# Changing a nanobody against an EVE domain protein

The target is a bacterial EVE domain-containing protein.

Target sequence: MNYWLLKTEPEDYSFADLKQAGMDVWDGVRNRQAQKNIRAMSPGDQAFIYHTGNEKAIVGVAEIVSIPFSDPTDDQFHAVNVRAQHALPRPVTLKEIKEAPQFEKWALVRQPRLSVMPVSAKHWQQVIELSKE

Starting nanobody, numbered sequentially along the chain: QVQLVESGGGSVQAGGSLRLSCAASGSTFSTNNLGWYRQAPGKQRELVAAIYYNGITLYADFVKGRFTISRDNAKNTVYLQMNSLKPEDTAVYYCKAWEFTGDGYPRRGPYWGQGTQVTVSS

Computed backbone of the complex, before any changes:
Amino acid sequence: MNYWLLKTEPEDYSFADLKQAGMDVWDGVRNRQAQKNIRAMSPGDQAFIYHTGNEKAIVGVAEIVSIPFSDPTDDQFHAVNVRAQHALPRPVTLKEIKEAPQFEKWALVRQPRLSVMPVSAKHWQQVIELSKE
Amino acid sequence: QVQLVESGGGSVQAGGSLRLSCAASGSTFSTNNLGWYRQAPGKQRELVAAIYYNGITLYADFVKGRFTISRDNAKNTVYLQMNSLKPEDTAVYYCKAWEFTGDGYPRRGPYWGQGTQVTVSS
């Protein structure tokens, strides 16, 4: 089981919108590094949903529910299906993450333009624990 | 703004067929992606089928060739032909429209219809 983080602009497609859809396609990813990460996903993997813009926070959890498949909008790229699971007890902000030294090498801190990235099992657990405080 | 109205729901015996329609009004129908979703009582909503602006289709695994999504841009309408219906297909079916916004983000929207009930009796 691997862990991921998916960024989305909440005014365009929020975690609440994903919850309303239940299971939906995560398409439209074009960045080459993000695409490499998409192609490494497997059914049963879990993902944080991160709201960009003014919120800048991890807000929820989804499950990857398909193998990667050709993106319907451009077959040079890949997509996956995701299923909403639950909101975090509270959002975990980018500010909190940047202030915590254990996350200093994580792509969320180091690569602000990357929209799909891995999360280590240790970082996953640490974010979950922060969401409970 | 896009407004979506579903029709064609109803009751049918197992093994039967229904055709759902979703009429769209507002601008840019031909540039939207459209999809059908369903929600059974007490269950999470789920994607059934999508048809993209370029005509490419996507189906959930549970469809297994029984349903066909299509669009008629001249009538601003998307259809879901449902064949070989089973009791587990009983749900409210919703139409959704969305656009891509580019790299790293899913889309603008979504716009949802109000839903149409499909009931499949054994």

All structures and binding outcomes here are computed predictions, and none has been measured in an experiment.

## Y52→L

Carrying Y52→L, the nanobody is predicted to bind far more weakly than the starting design, our first baseline. In CDR2, Y52 hydrogen-bonds to target D27 and rests against target P72 and T73. Leucine offers neither the hydroxyl nor the flat ring, which may explain the loss, but this variant cannot be placed reliably on the target.

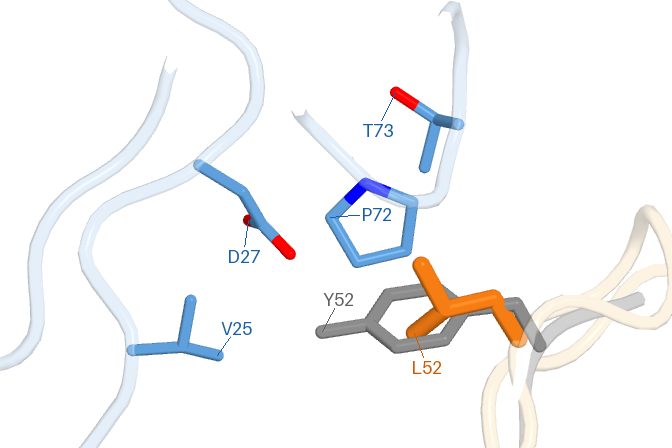
Y52→L overlaid on the baseline pose near target D27, P72 and T73, with the old side chain gray, the new one orange and target residues blue. Here and below, any dashes link polar atoms that lie close in one sampled model; the text goes by what most predictions agree on, which may be fewer bonds.

## Y52→D

The predicted outcome for Y52→D, compared with the baseline, is a large loss. The pose is again uncertain. Aspartate probably falls short of the surface that tyrosine covers, and it would bring a negative charge close to target D27. Y52 stays.

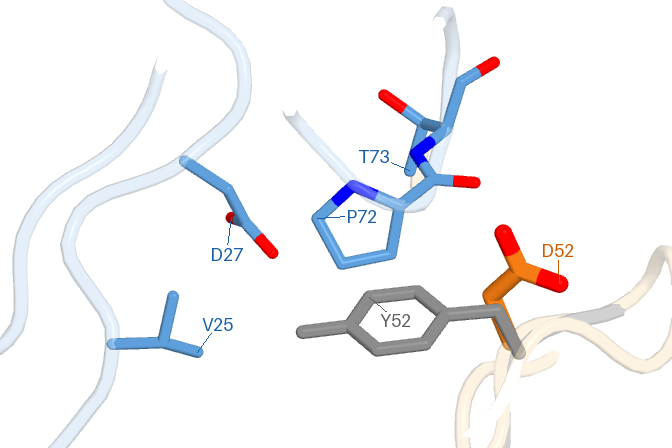
Y52→D overlaid on the baseline pose near target D27, P72 and T73.

## I56→V/P106→V

Here's my read on I56→V/P106→V: a large gain in predicted affinity. In CDR2, the smaller V56 keeps isoleucine's contact with target P72. In CDR3, P106 lies against target W26, whereas V106 meets target D12. Removing proline's backbone constraint may let the loop settle differently, though neither change is tested alone. Both enter the baseline.

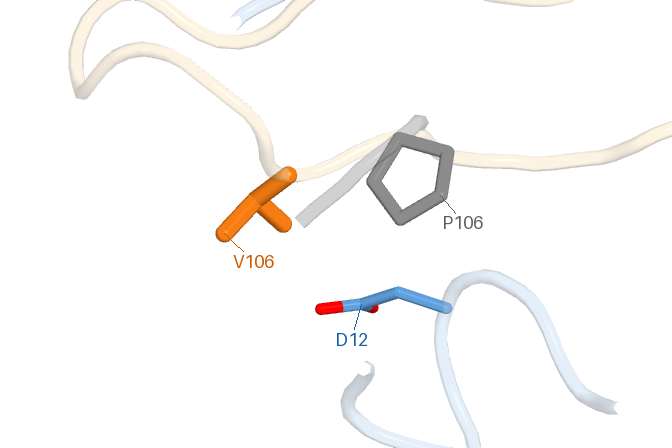
P106→V near target D12, with the previous binder overlaid on the new pose.

## G104→Y/V106→P

With G104→Y/V106→P, the nanobody is expected to bind much more weakly than the baseline. In CDR3, G104 only grazes target G28 and R30, while tyrosine lies against R30. The restored proline gives up valine's contact with target D12 and finds no lasting partner. Either change could be responsible, and neither is kept.

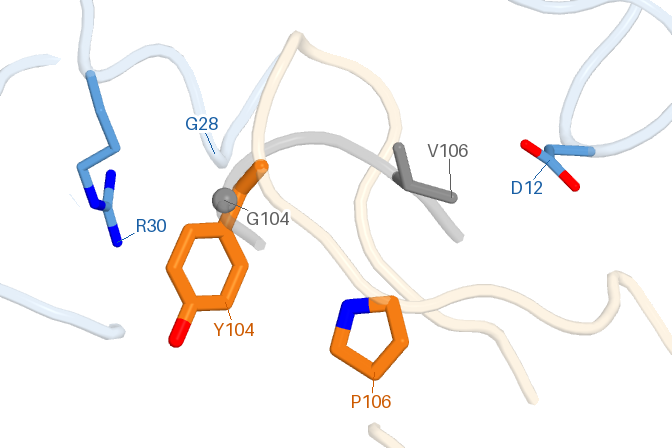
G104→Y/V106→P with target D12, G28 and R30.

## G104→Y

For G104→Y alone, the computed outcome against the baseline is a loss. Tyrosine again meets target R30, but binder R107 loses its contact with target Y13. A bulky residue in place of flexible glycine may disturb the rest of the loop. The milder drop suggests that proline adds to the damage when paired with Y104. G104 stays.

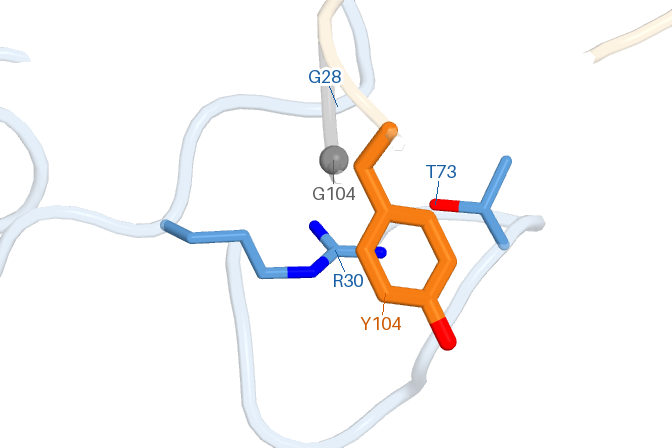
G104→Y with target G28, R30 and T73.

## L58→E

My read on L58→E is a large drop in predicted affinity. In CDR2, L58 covers a hydrophobic patch formed by target V25 and F69. The variant yields no trustworthy pose, but burying a charged glutamate there would probably be costly. The baseline keeps leucine.

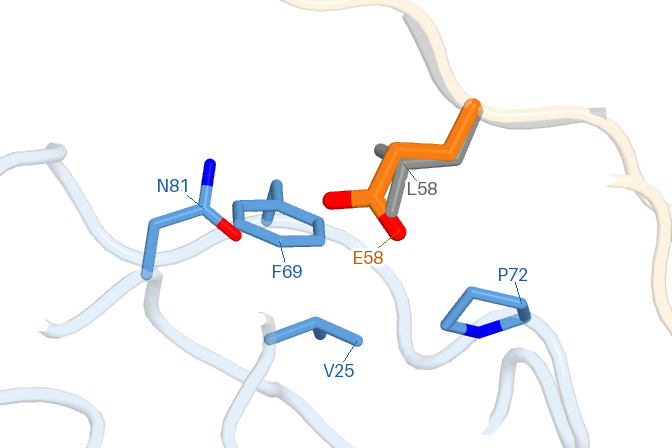
L58→E overlaid on the baseline pose near target V25 and F69.

## F100→S/T101→K

Carrying F100→S/T101→K, the nanobody is predicted to bind more strongly than the baseline. In CDR3, F100 rests on target G28 and T73, while serine merely brushes T73. Neither threonine nor lysine at binder position 101 holds a steady contact, so the contacts do not explain the gain. Both changes carry forward.

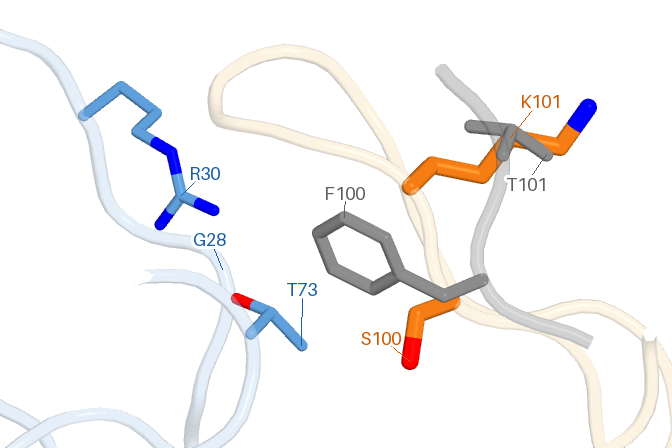
F100→S/T101→K with target G28, R30 and T73.

## Y52→N/V106→I

The modeled outcome for Y52→N/V106→I, set against the new baseline, is a large loss. Beforehand, binder Y52 engages target D27, P72 and T73, and binder V106 now sits against target Y13. Afterward, no dependable pose emerges. The earlier Y52 variants make the missing tyrosine the likely cause, although isoleucine may contribute. Both changes are dropped.

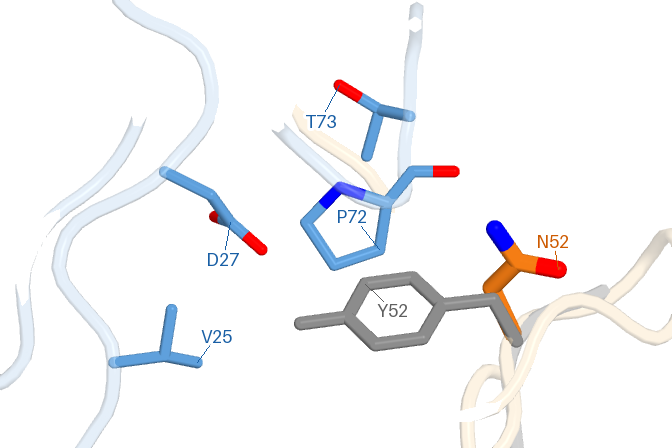
Y52→N overlaid on the baseline pose near target D27, P72 and T73.

## R107→H/G109→R

Here's my read on R107→H/G109→R: probably no real difference in predicted binding. In this baseline's CDR3, R107 skims target D12 and Y13, and G109 skims D12. H107 rests against target Y13 and D24 and hydrogen-bonds to D24 and the V25 backbone, while R109 bonds backbone to backbone with target D12. However, binder L58 loses contact with target V25, perhaps offsetting these additions. The baseline stands.

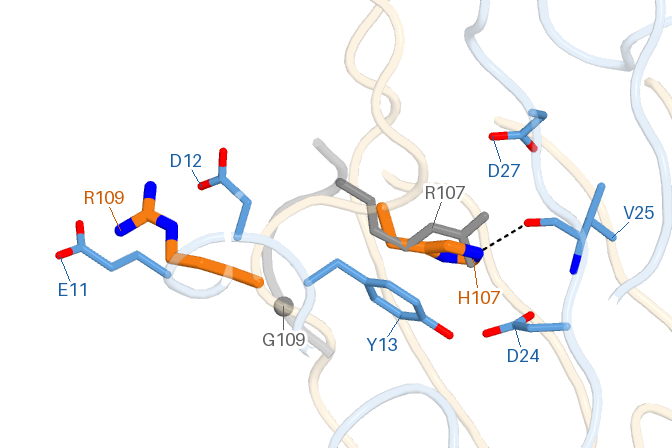
R107→H/G109→R with target D12, Y13, D24 and V25.

## D103→S/V106→P

With D103→S/V106→P, the nanobody is expected to bind about as well as the baseline. In CDR3, D103 lightly touches target G28 and R30, and V106 contacts target Y13. Neither replacement has a stable partner, so those contacts appear dispensable here. The pair is not adopted.

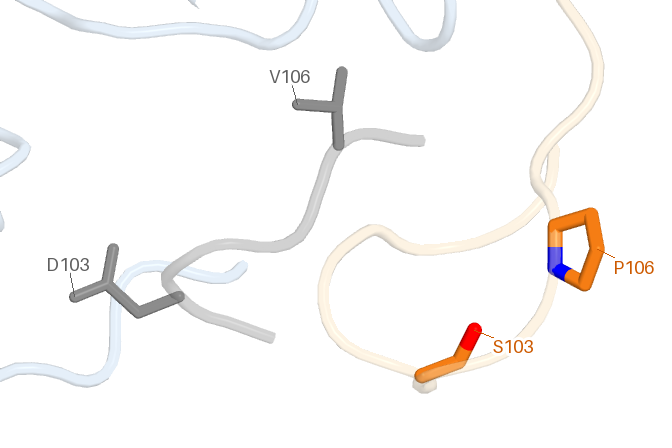
D103→S/V106→P, with the baseline binder overlaid on the new pose.

## G102→D/V106→P

The predicted outcome for G102→D/V106→P, relative to the baseline, is a wash. The faint contact between G102 in CDR3 and target R30 disappears, as does valine's contact with target Y13. Proline is tolerated again, suggesting that its effect depends on the surrounding loop sequence. The baseline is unchanged.

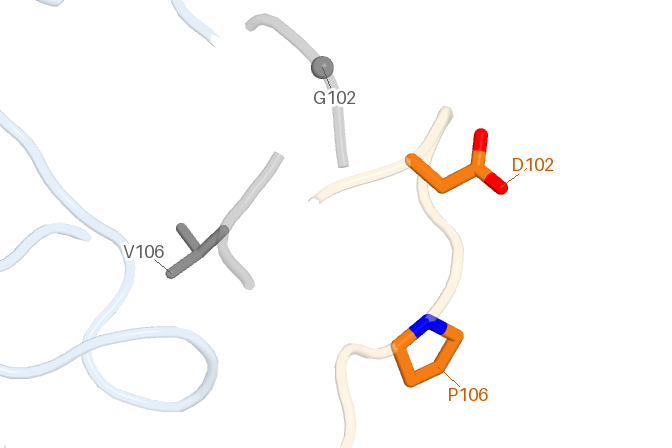
G102→D/V106→P, with the baseline binder overlaid on the new pose.

## L58→Y/K96→R

I read L58→Y/K96→R as a loss in predicted affinity. Y58 still covers target V25 and F69 and adds a hydrogen bond to target N81. In CDR3, R96 preserves lysine's salt bridge to target D24, and the binder's framework L47 gains contact with target V25. These contacts do not account for the loss, though either larger side chain might fit less comfortably. L58 and K96 stay.

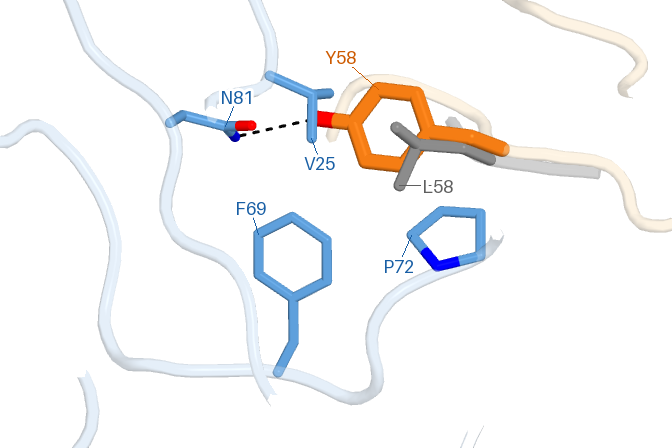
L58→Y with target V25, F69 and N81.

## P110→N

Carrying P110→N, the nanobody is predicted to be a stronger binder than the baseline. In CDR3, P110 leans on target D17. Asparagine instead hydrogen-bonds to the backbone of target D12 and nestles against target Y13, while binder K101 gains a salt bridge to target E9. Unlike proline, asparagine can donate hydrogen bonds, which plausibly suits this exposed stretch of target backbone. N110 joins the baseline.

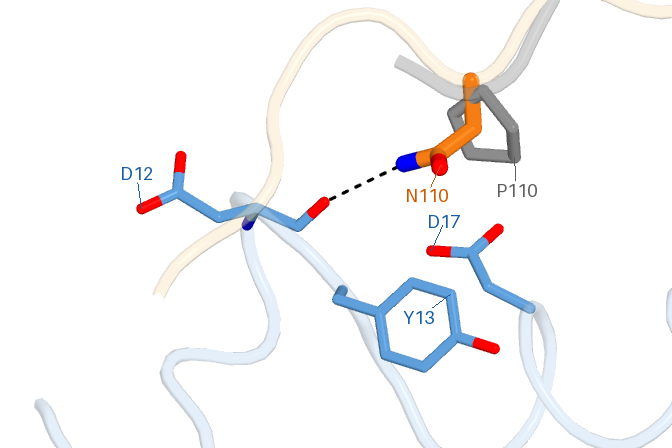
P110→N with target D12, Y13 and D17.

## G104→D/R107→K

Against the updated baseline, the computed outcome for G104→D/R107→K is essentially even. G104 grazes target G28, V29 and R30, whereas aspartate hydrogen-bonds to the R30 backbone. Binder R107 now contacts target Y13, forms a salt bridge with target D24 and bonds to the target's V25 backbone. Lysine reproduces all of this, suggesting that either positive side chain can serve. Neither change is kept.

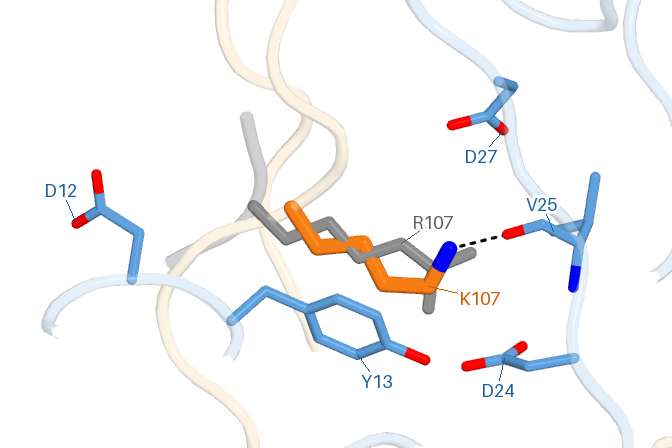
R107→K with target Y13, D24 and V25.

## Y105→F

My read on Y105→F is little difference in predicted affinity. In the baseline's CDR3, Y105 only brushes target D27 and G28. Without the hydroxyl, the ring settles against target T8, Y13 and W26, while binder K101 loses its salt bridge to target E9. The added packing brings no evident net benefit, and Y105 stays.

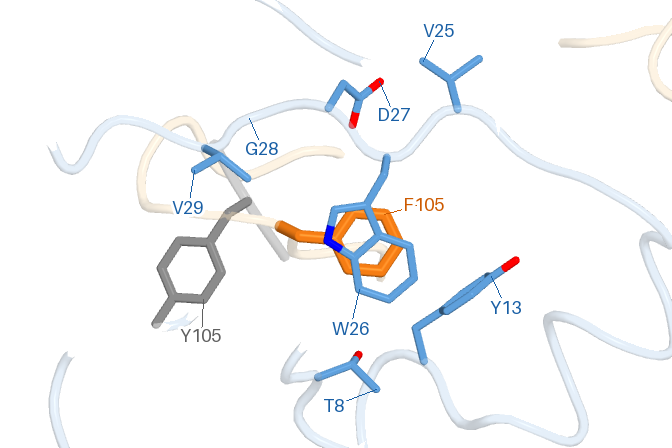
Y105→F with target T8, Y13, W26, D27 and G28.

## Y53→S/K101→S

With Y53→S/K101→S, the nanobody is expected to bind much like the baseline. In CDR2, Y53 has only a glancing contact with target T73, while binder K101 pairs with target E9. Neither serine engages the target steadily, although binder D103 now rests against target R30. The salt bridge thus appears dispensable or replaceable. The baseline is retained.

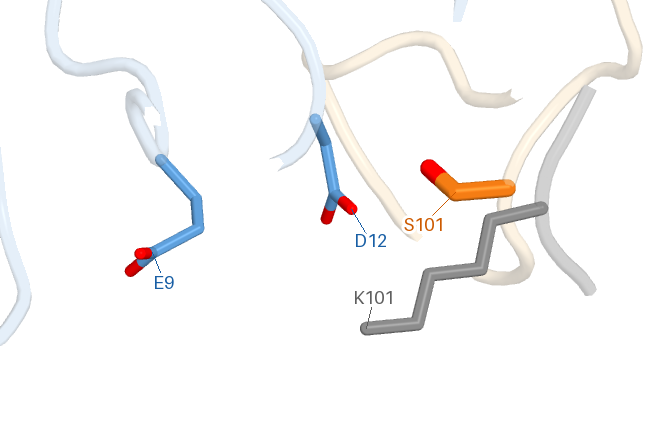
K101→S with target E9 and D12.

## What this target wants from a binder

The best design carries I56→V/F100→S/T101→K/P106→V/P110→N. It is predicted to bind far better than the start, with a confidently modeled interface.

Final sequence: QVQLVESGGGSVQAGGSLRLSCAASGSTFSTNNLGWYRQAPGKQRELVAAIYYNGVTLYADFVKGRFTISRDNAKNTVYLQMNSLKPEDTAVYYCKAWESKGDGYVRRGNYWGQGTQVTVSS

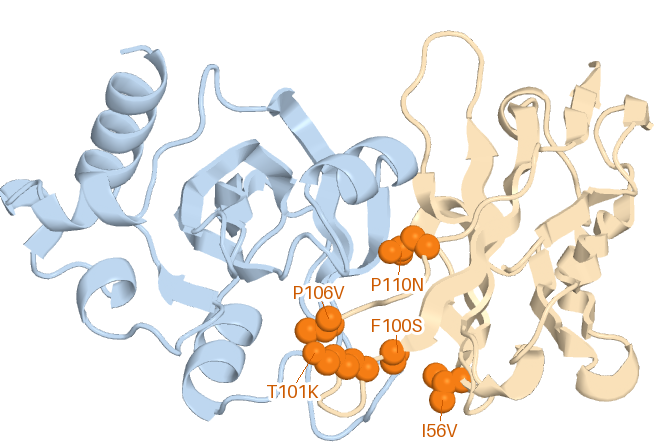
The final complex, with the target pale blue, the binder pale orange and side chains that differ from the start as orange spheres.

The predictions favor keeping tyrosine at binder position 52, with its hydroxyl and ring facing target D27, P72 and T73, and a hydrophobic leucine at 58 over target V25 and F69. Nearby, binder N54 and V56 engage target P72.

In CDR3, they favor asparagine at 110, beside target D12 and Y13. The best design also holds positive side chains at binder positions 96 and 107 against target D24. V56 with V106, and S100 with K101, earn their places only as pairs.

The binder's framework supplies much of the remaining interface: Y37, Q44, R45, E46, L47 and W112 line the target from Q20 to D24, including backbone hydrogen bonds to target M23. No variant tests these positions.

The predictions argue against smaller, nonaromatic residues at binder position 52, a negative charge at 58 and a bulky tyrosine at 104. They also favor judging each variant as a whole, since added contacts often come with unchanged or weaker predicted binding.